Nanobody variants against ribosomal protein bS6

The nanobody covered a surface of bS6, a protein of the bacterial small ribosomal subunit, made of a stretch of strand flanked by helices. One helix was rich in acidic side chains, the strand offered exposed backbone and aliphatic residues, and the helical region toward the C-terminus added a largely nonpolar face.

Target sequence: MRRYETIFILRPNAGEEEINRVIESTSKIILDEKGTIIELAKWGMKKLAYLIKKESLGYYVYCDYAGTPAAVSEIERKFRIDDLVLKYLTIKTANSITEEGIEEAMAAIAAKATALQESEETDDGESDDVENNDDEDAE

Starting nanobody: EVQLVESGGGLVQPGGSLTLSCAASGFTIHNMQMAWYRQAPGKKRELVAYIVTDVSTLYMKSVKGRFTISRDNAKNSVYLQMNSLRAEDTAVYYCAADPDLDTRWYWGQGTLVTVSS

Modelled complex:
Amino acid sequence: MRRYETIFILRPNAGEEEINRVIESTSKIILDEKGTIIELAKWGMKKLAYLIKKESLGYYVYCDYAGTPAAVSEIERKFRIDDLVLKYLTIKTANSITEEGIEEAMAAIAAKATALQESEETDDGESDDVENNDDEDAE
Amino acid sequence: EVQLVESGGGLVQPGGSLTLSCAASGFTIHNMQMAWYRQAPGKKRELVAYIVTDVSTLYMKSVKGRFTISRDNAKNSVYLQMNSLRAEDTAVYYCAADPDLDTRWYWGQGTLVTVSS
Repeated sequence: MRRYETIFILRPNAGEEEINRVIESTSKIILDEKGTIIELAKWGMKKLAYLIKKESLGYYVYCDYAGTPAAVSEIERKFRIDDLVLKYLTIKTANSITEEGIEEAMAAIAAKATALQESEETDDGESDDVENNDDEDAE
Repeated sequence: EVQLVESGGGLVQPGGSLTLSCAASGFTIHNMQMAWYRQAPGKKRELVAYIVTDVSTLYMKSVKGRFTISRDNAKNSVYLQMNSLRAEDTAVYYCAADPDLDTRWYWGQGTLVTVSS
């Protein structure tokens, strides 16, 4: 398994059902190749830096996943023939990822989700932590 | 307004089973990132199970093979089936969602699971 990030941009007039069908198609290709989706985010409507197929807006979807080169090829083939897809980009972020690497990525997601919760609960601790920075250097 | 409401918690014996439910309102859960977290007394909240699409799931190591996350898009609900429960599974369980727009995660109020003889 390799690690990839794929961003795809859909037409601004795509409805929620159409967006979800493209996401489901992409997810199925990854899973059929025994891959794993690590994170999928609907980043939503954004202004494009330049016109793409006469559109100035696009609906962005981000997908971080473990997969095969064959899965990437099929995902991008489907995007090329889909009139809803304005643009896509895939970046390989690692040549290999293990089950342990997937668990670490899952833990990183959990850390982000809970970090905001802890910060809101511990305002008083921030002042003391700043004064104790020298102790942190000592490990 | 986005709301997540957990239910199904309770007291259960070791080795027992329990099904937690999470009803979502204010958004549709279809293809959304949804998760179950838990927090034991005096511990940090930890991820238990994560579902990205109807077909992509991840579990923490200690619950893999015992717990199953699933969703029912028609009922706009996410479930956690917990089998072979152990005392260390005692915690408040939270449903969480990462909606569109790079906003913070939304959390339910939690449901208490106590595993005790």

All structures and binding outcomes here were computed, and would need testing at the bench. Numbering runs sequentially along each chain rather than by an antibody scheme. Each trial was compared with its parent, the best design up to that point.

The first trial combined V52I and V55Y in the binder's CDR2. Val52 rested on the target's strand residues Ile37 and Leu40, and Val55 on its helical Leu31. By the model, the variant was less likely to bind. It had no reliable pose to inspect, though both swaps added bulk, which may have been hard to accommodate.

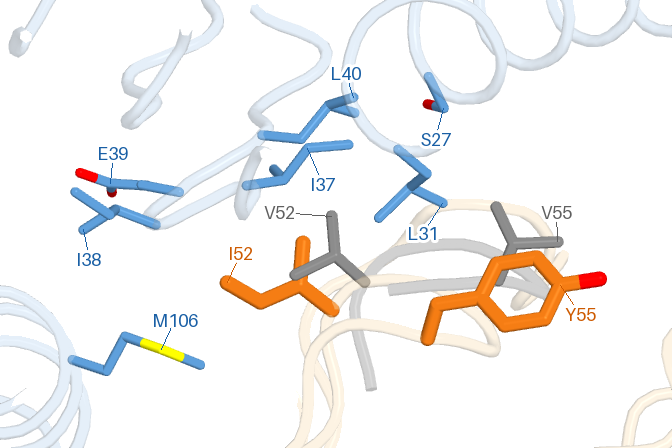
V52I and V55Y are shown with old side chains in gray, new ones in orange, and target residues, including Leu31, Ile37 and Leu40, in blue. The close-ups each come from a single predicted structure, whose polar contacts are dashed; the discussion ignores those that don't recur across predictions.

Next came H30R in CDR1 and T103D in CDR3. His30 lay against the target's Asn20 and Glu24, hydrogen-bonding to Glu24 and, through its backbone, to Lys42. Thr103 had no steady partner. The model made this variant far more likely to bind, and it became the parent. In a shifted pose, Arg30 formed salt bridges with target Glu17 and Glu24, Asp103 paired with target Lys112, and the binder's Asn31 gained a hydrogen bond to target Glu24. Matching charges probably helped, although the two swaps could not be credited separately.

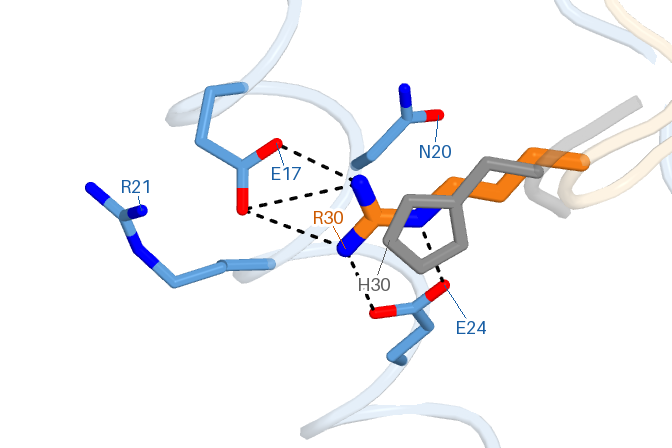
H30R is shown beside target Glu17, Asn20, Arg21 and Glu24.

The third trial made R30L and N31E. Arg30 held its new salt bridges, while Asn31 hydrogen-bonded to target Asn20 and Glu24 and lay against Ile23 and Leu40. Predicted binding became far less likely. No dependable pose emerged, but removing a positive charge and adding a negative one plausibly set the loop against the acidic helix.

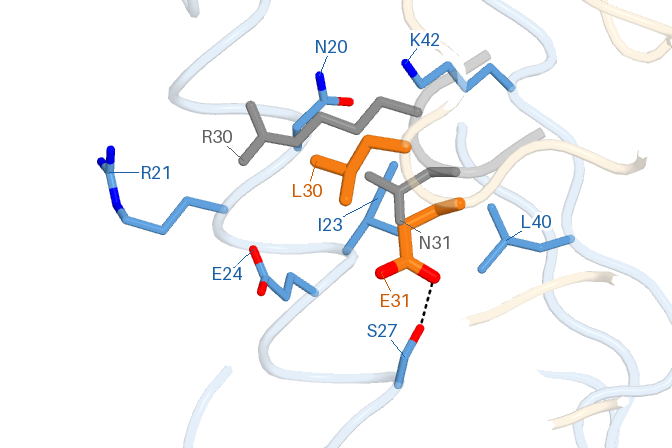
R30L and N31E appear with target Asn20, Ile23, Glu24 and Lys42.

S56W and L58G followed in CDR2. Ser56 hydrogen-bonded to the backbone of target Ile37, and Leu58 covered target Glu103, Met106 and Ala107. This pair was much less likely to bind, according to the model, which could not settle on a placement. Tryptophan may have crowded the strand where a small hydroxyl had fitted, and glycine had no side chain to cover the helix.

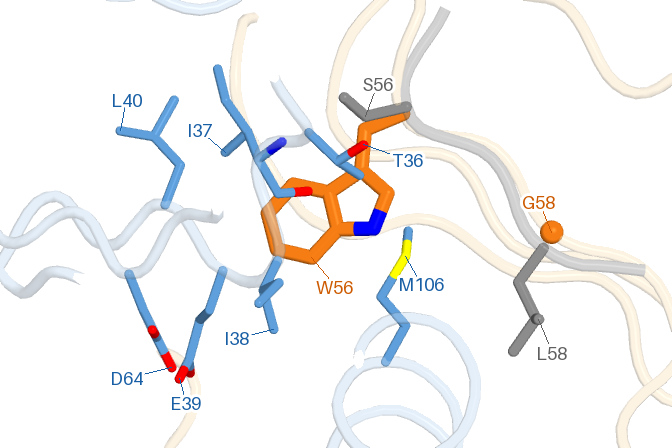
S56W and L58G are laid onto the parent's pose near target Ile37, Ile38 and Met106.

Trial five brought R30I and D103N, at the binder residues that bridged to the target's glutamates and to its Lys112. The computed likelihood of binding fell sharply. Ile30 touched only target Asn20, and Asn103 made no lasting contact. Losing the salt bridges in both loops was the likely cause.

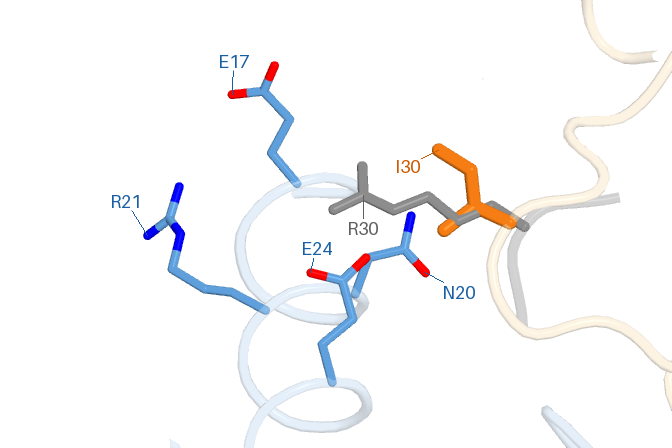
R30I is drawn with target Glu17, Asn20, Arg21 and Glu24.

The sixth trial paired V52F with L101E. Val52 sat on target Ile37, and Leu101 in CDR3 lay across target Ala41, Lys42 and Trp43. The model judged the variant far less likely to bind and gave no trustworthy pose. The ring may have been too large, or the carboxylate poorly suited to a partly nonpolar patch.

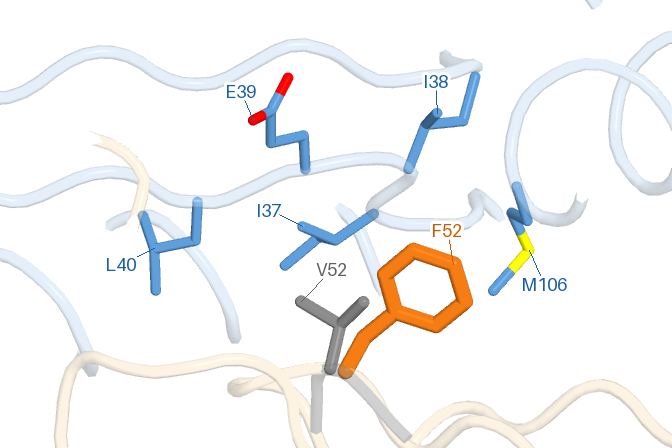
V52F is laid onto the parent's pose beside target Ile37, Leu40 and Met106.

In trial seven the swaps were V55R and D103Y. Val55 touched target Leu31, and Asp103 was paired with target Lys112. This design was more likely to bind, by the model, and both swaps were carried forward. Arg55 kept the Leu31 contact and reached target Asp32 for a salt bridge. Tyr103 still leaned on Lys112 and hydrogen-bonded to target Glu39, although the binder's Tyr37 and Trp107 lost some helix packing. Each longer side chain seemed to combine packing with a polar contact at its tip, and a negative charge at binder position 103 was evidently dispensable here.

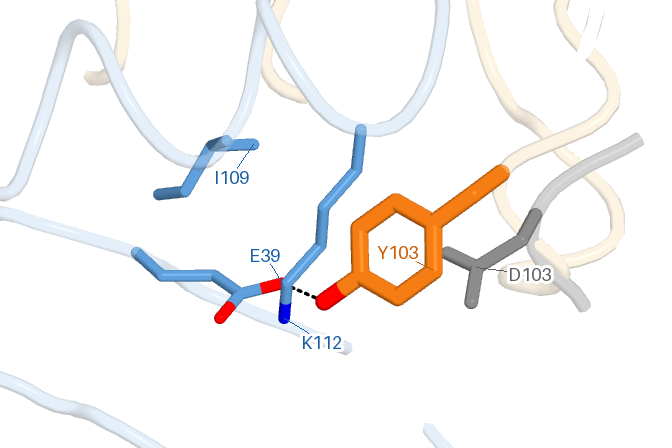
D103Y is shown among target Glu39, Ile109 and Lys112.

N31F and Y103N were tried on this parent. Asn31 hydrogen-bonded to target Asn20 and Glu24, and Tyr103 spanned target Glu39 and Lys112. Binding was far less likely in the model, and the pose was uncertain. Phenylalanine could not have supplied the amide's hydrogen bonds, and asparagine probably lacked the tyrosine's reach.

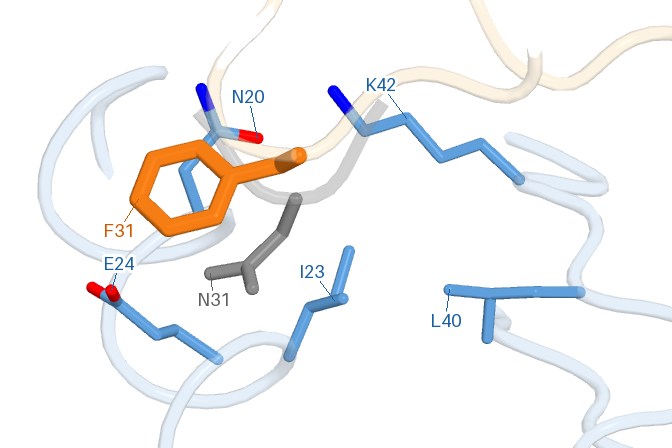
N31F appears beside target Asn20, Ile23, Glu24 and Leu40.

The ninth trial used N31S and V52T, changing the binder's amide at target Asn20 and Glu24 and its valine on target Ile37. The variant came out far less likely to bind by prediction, with no well-defined complex. Serine may have been too short for the same hydrogen bonds, while threonine kept valine's shape but brought a hydroxyl to a nonpolar contact.

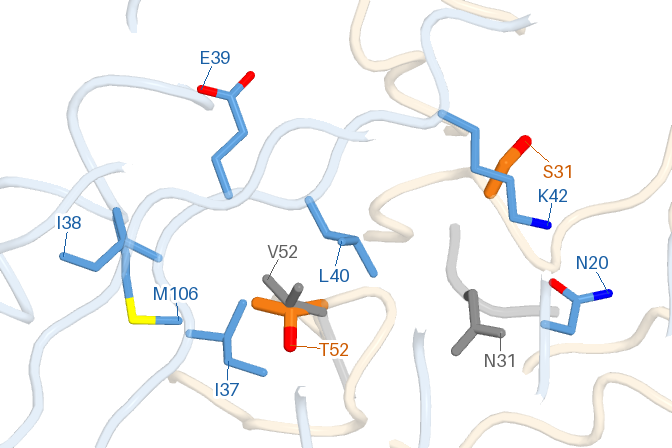
N31S and V52T are laid onto the parent's pose near target Asn20, Ile37 and Leu40.

Trial ten combined V52F with Y103K. Val52 contacted target Ile37, and Tyr103 met target Glu39 and Lys112. The modelled chance of binding dropped steeply. Without a firm pose the cause stayed open, but the ring might have crowded the strand, and the new lysine might have been repelled by Lys112 despite the nearby glutamate.

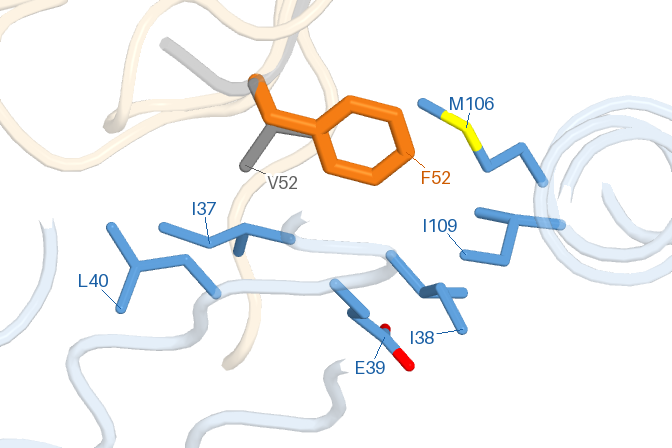
V52F is overlaid on the parent's pose with target Ile37, Leu40, Met106 and Ile109.

Y103N and W105Y then altered two CDR3 aromatics, the tyrosine at target Glu39 and Lys112 and the tryptophan on target Ala113. The model found this variant far less likely to bind and could not place it reliably. Both side chains shrank, which suggested a loss of packing along the helix.

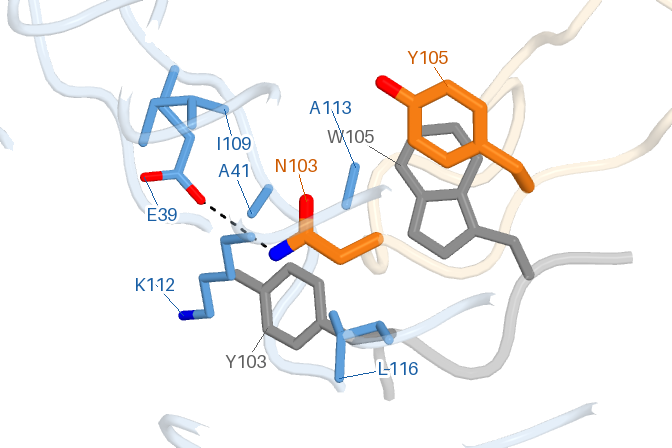
Y103N and W105Y are shown with target Glu39, Ile109, Lys112 and Ala113.

The twelfth trial made M32T and L101G. The binder's Met32 had no persistent target contact, whereas Leu101 lay on target Ala41, Lys42 and Trp43. The result was more likely to bind, by the model, and took over as parent. Thr32 only grazed target Lys42, and Gly101 just brushed target Glu39, Ala41 and Trp43. Elsewhere, the binder's Tyr37 gained packing on target Ala113 and Thr114, and its Tyr50 on target Ala110. The local contacts did not explain the gain, though smaller side chains may have let the nanobody settle against the helix.

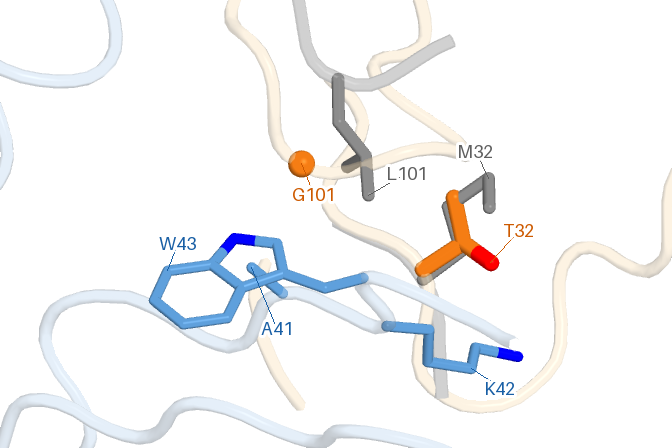
M32T and L101G appear near target Ala41, Lys42 and Trp43.

R30I and R55G came next. Arg30 bridged to target Glu17 and Glu24, while Arg55 paired with target Asp32 and met both the side chain and backbone of target Leu31. In the model, binding became much less likely. No clear pose remained, plausibly because neither replacement could engage the helix's acidic side chains.

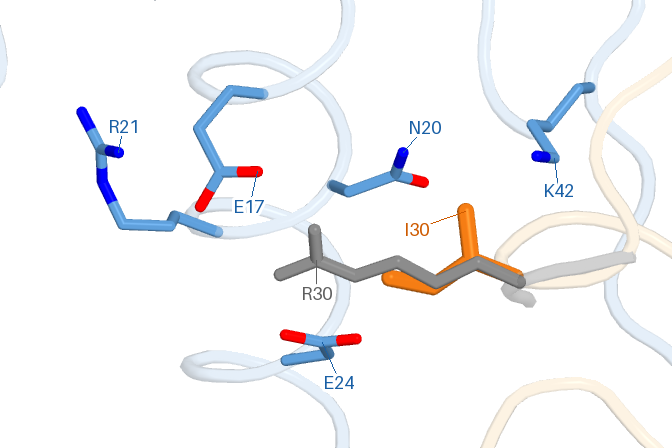
R30I is laid onto the parent's pose beside target Glu17, Asn20, Glu24 and Lys42.

Trial fourteen joined V52Y to G101I. Val52 nestled against target Ile37 and Leu40, and Gly101 skimmed target Glu39, Ala41 and Trp43. The prediction was a variant far less likely to bind, with its placement unresolved. Crowding at binder position 52 would fit the earlier trials, although isoleucine might also have restricted CDR3.

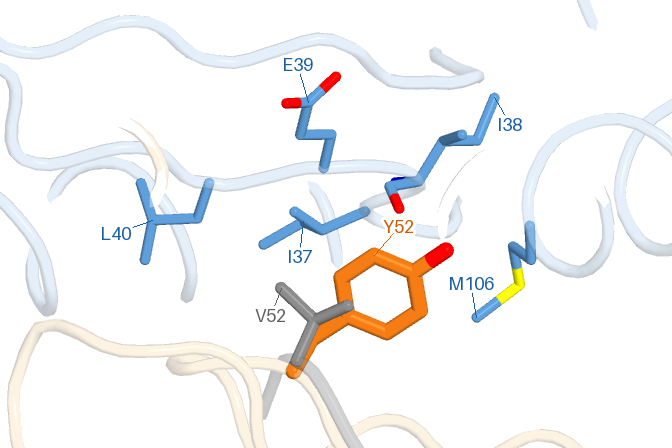
V52Y is overlaid on the parent's pose near target Ile37, Leu40 and Met106.

Trial fifteen made N31H and R55L. Asn31 hydrogen-bonded to target Asn20 and Glu24, and Arg55 engaged target Leu31 and Asp32. By the model, this design was far less likely to bind. His31 still lay against target Asn20, Ile23, Glu24 and Leu40, and Leu55 against Leu31, but the hydrogen bonds and the salt bridge were gone. Packing alone apparently could not replace them.

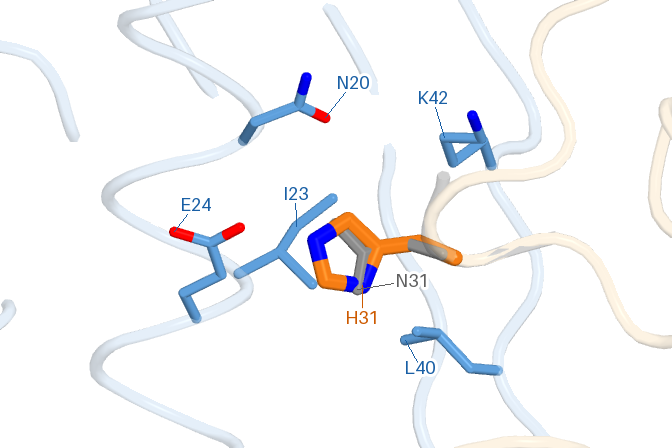
N31H is shown among target Asn20, Ile23, Glu24 and Leu40.

The best design overall came from trial twelve. It carried H30R, M32T, V55R, L101G and T103Y relative to the start, and was predicted to be far more likely to bind, with a confidently modelled interface.

Its sequence: EVQLVESGGGLVQPGGSLTLSCAASGFTIRNTQMAWYRQAPGKKRELVAYIVTDRSTLYMKSVKGRFTISRDNAKNSVYLQMNSLRAEDTAVYYCAADPDGDYRWYWGQGTLVTVSS

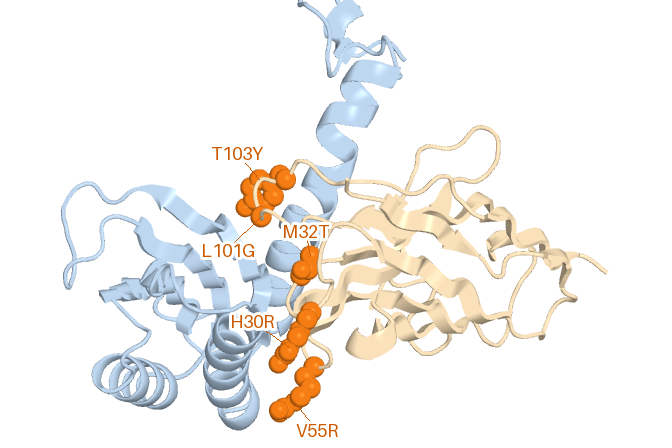
The whole final complex is shown with the target in pale blue, the binder in pale orange, and side chains that differ from the start as orange spheres.

The predictions favored a binder that met the acidic helix with long, positive side chains: Arg30 for target Glu17 and Glu24, and Arg55 for target Asp32, with the binder's Asn31 supplying hydrogen bonds. Along the strand, they favored a small nonpolar Val52 on target Ile37 and Leu40, while the binder's Gln33, Tyr50 and Ser56 hydrogen-bonded to exposed backbone. The binder's Tyr103 suited the space between target Glu39 and Lys112, and its Tyr37, Leu47, Leu58, Trp105 and Trp107 covered the nonpolar helical face. Small residues at binder positions 32 and 101 were favored as a pair.

Because swaps always came in pairs, the warnings for individual positions remain inferences. The model disfavored variants that traded either arginine for an uncharged residue, replaced Asn31, made position 52 larger or polar, put asparagine or lysine at 103, or combined a bulky residue at 56 with glycine at 58.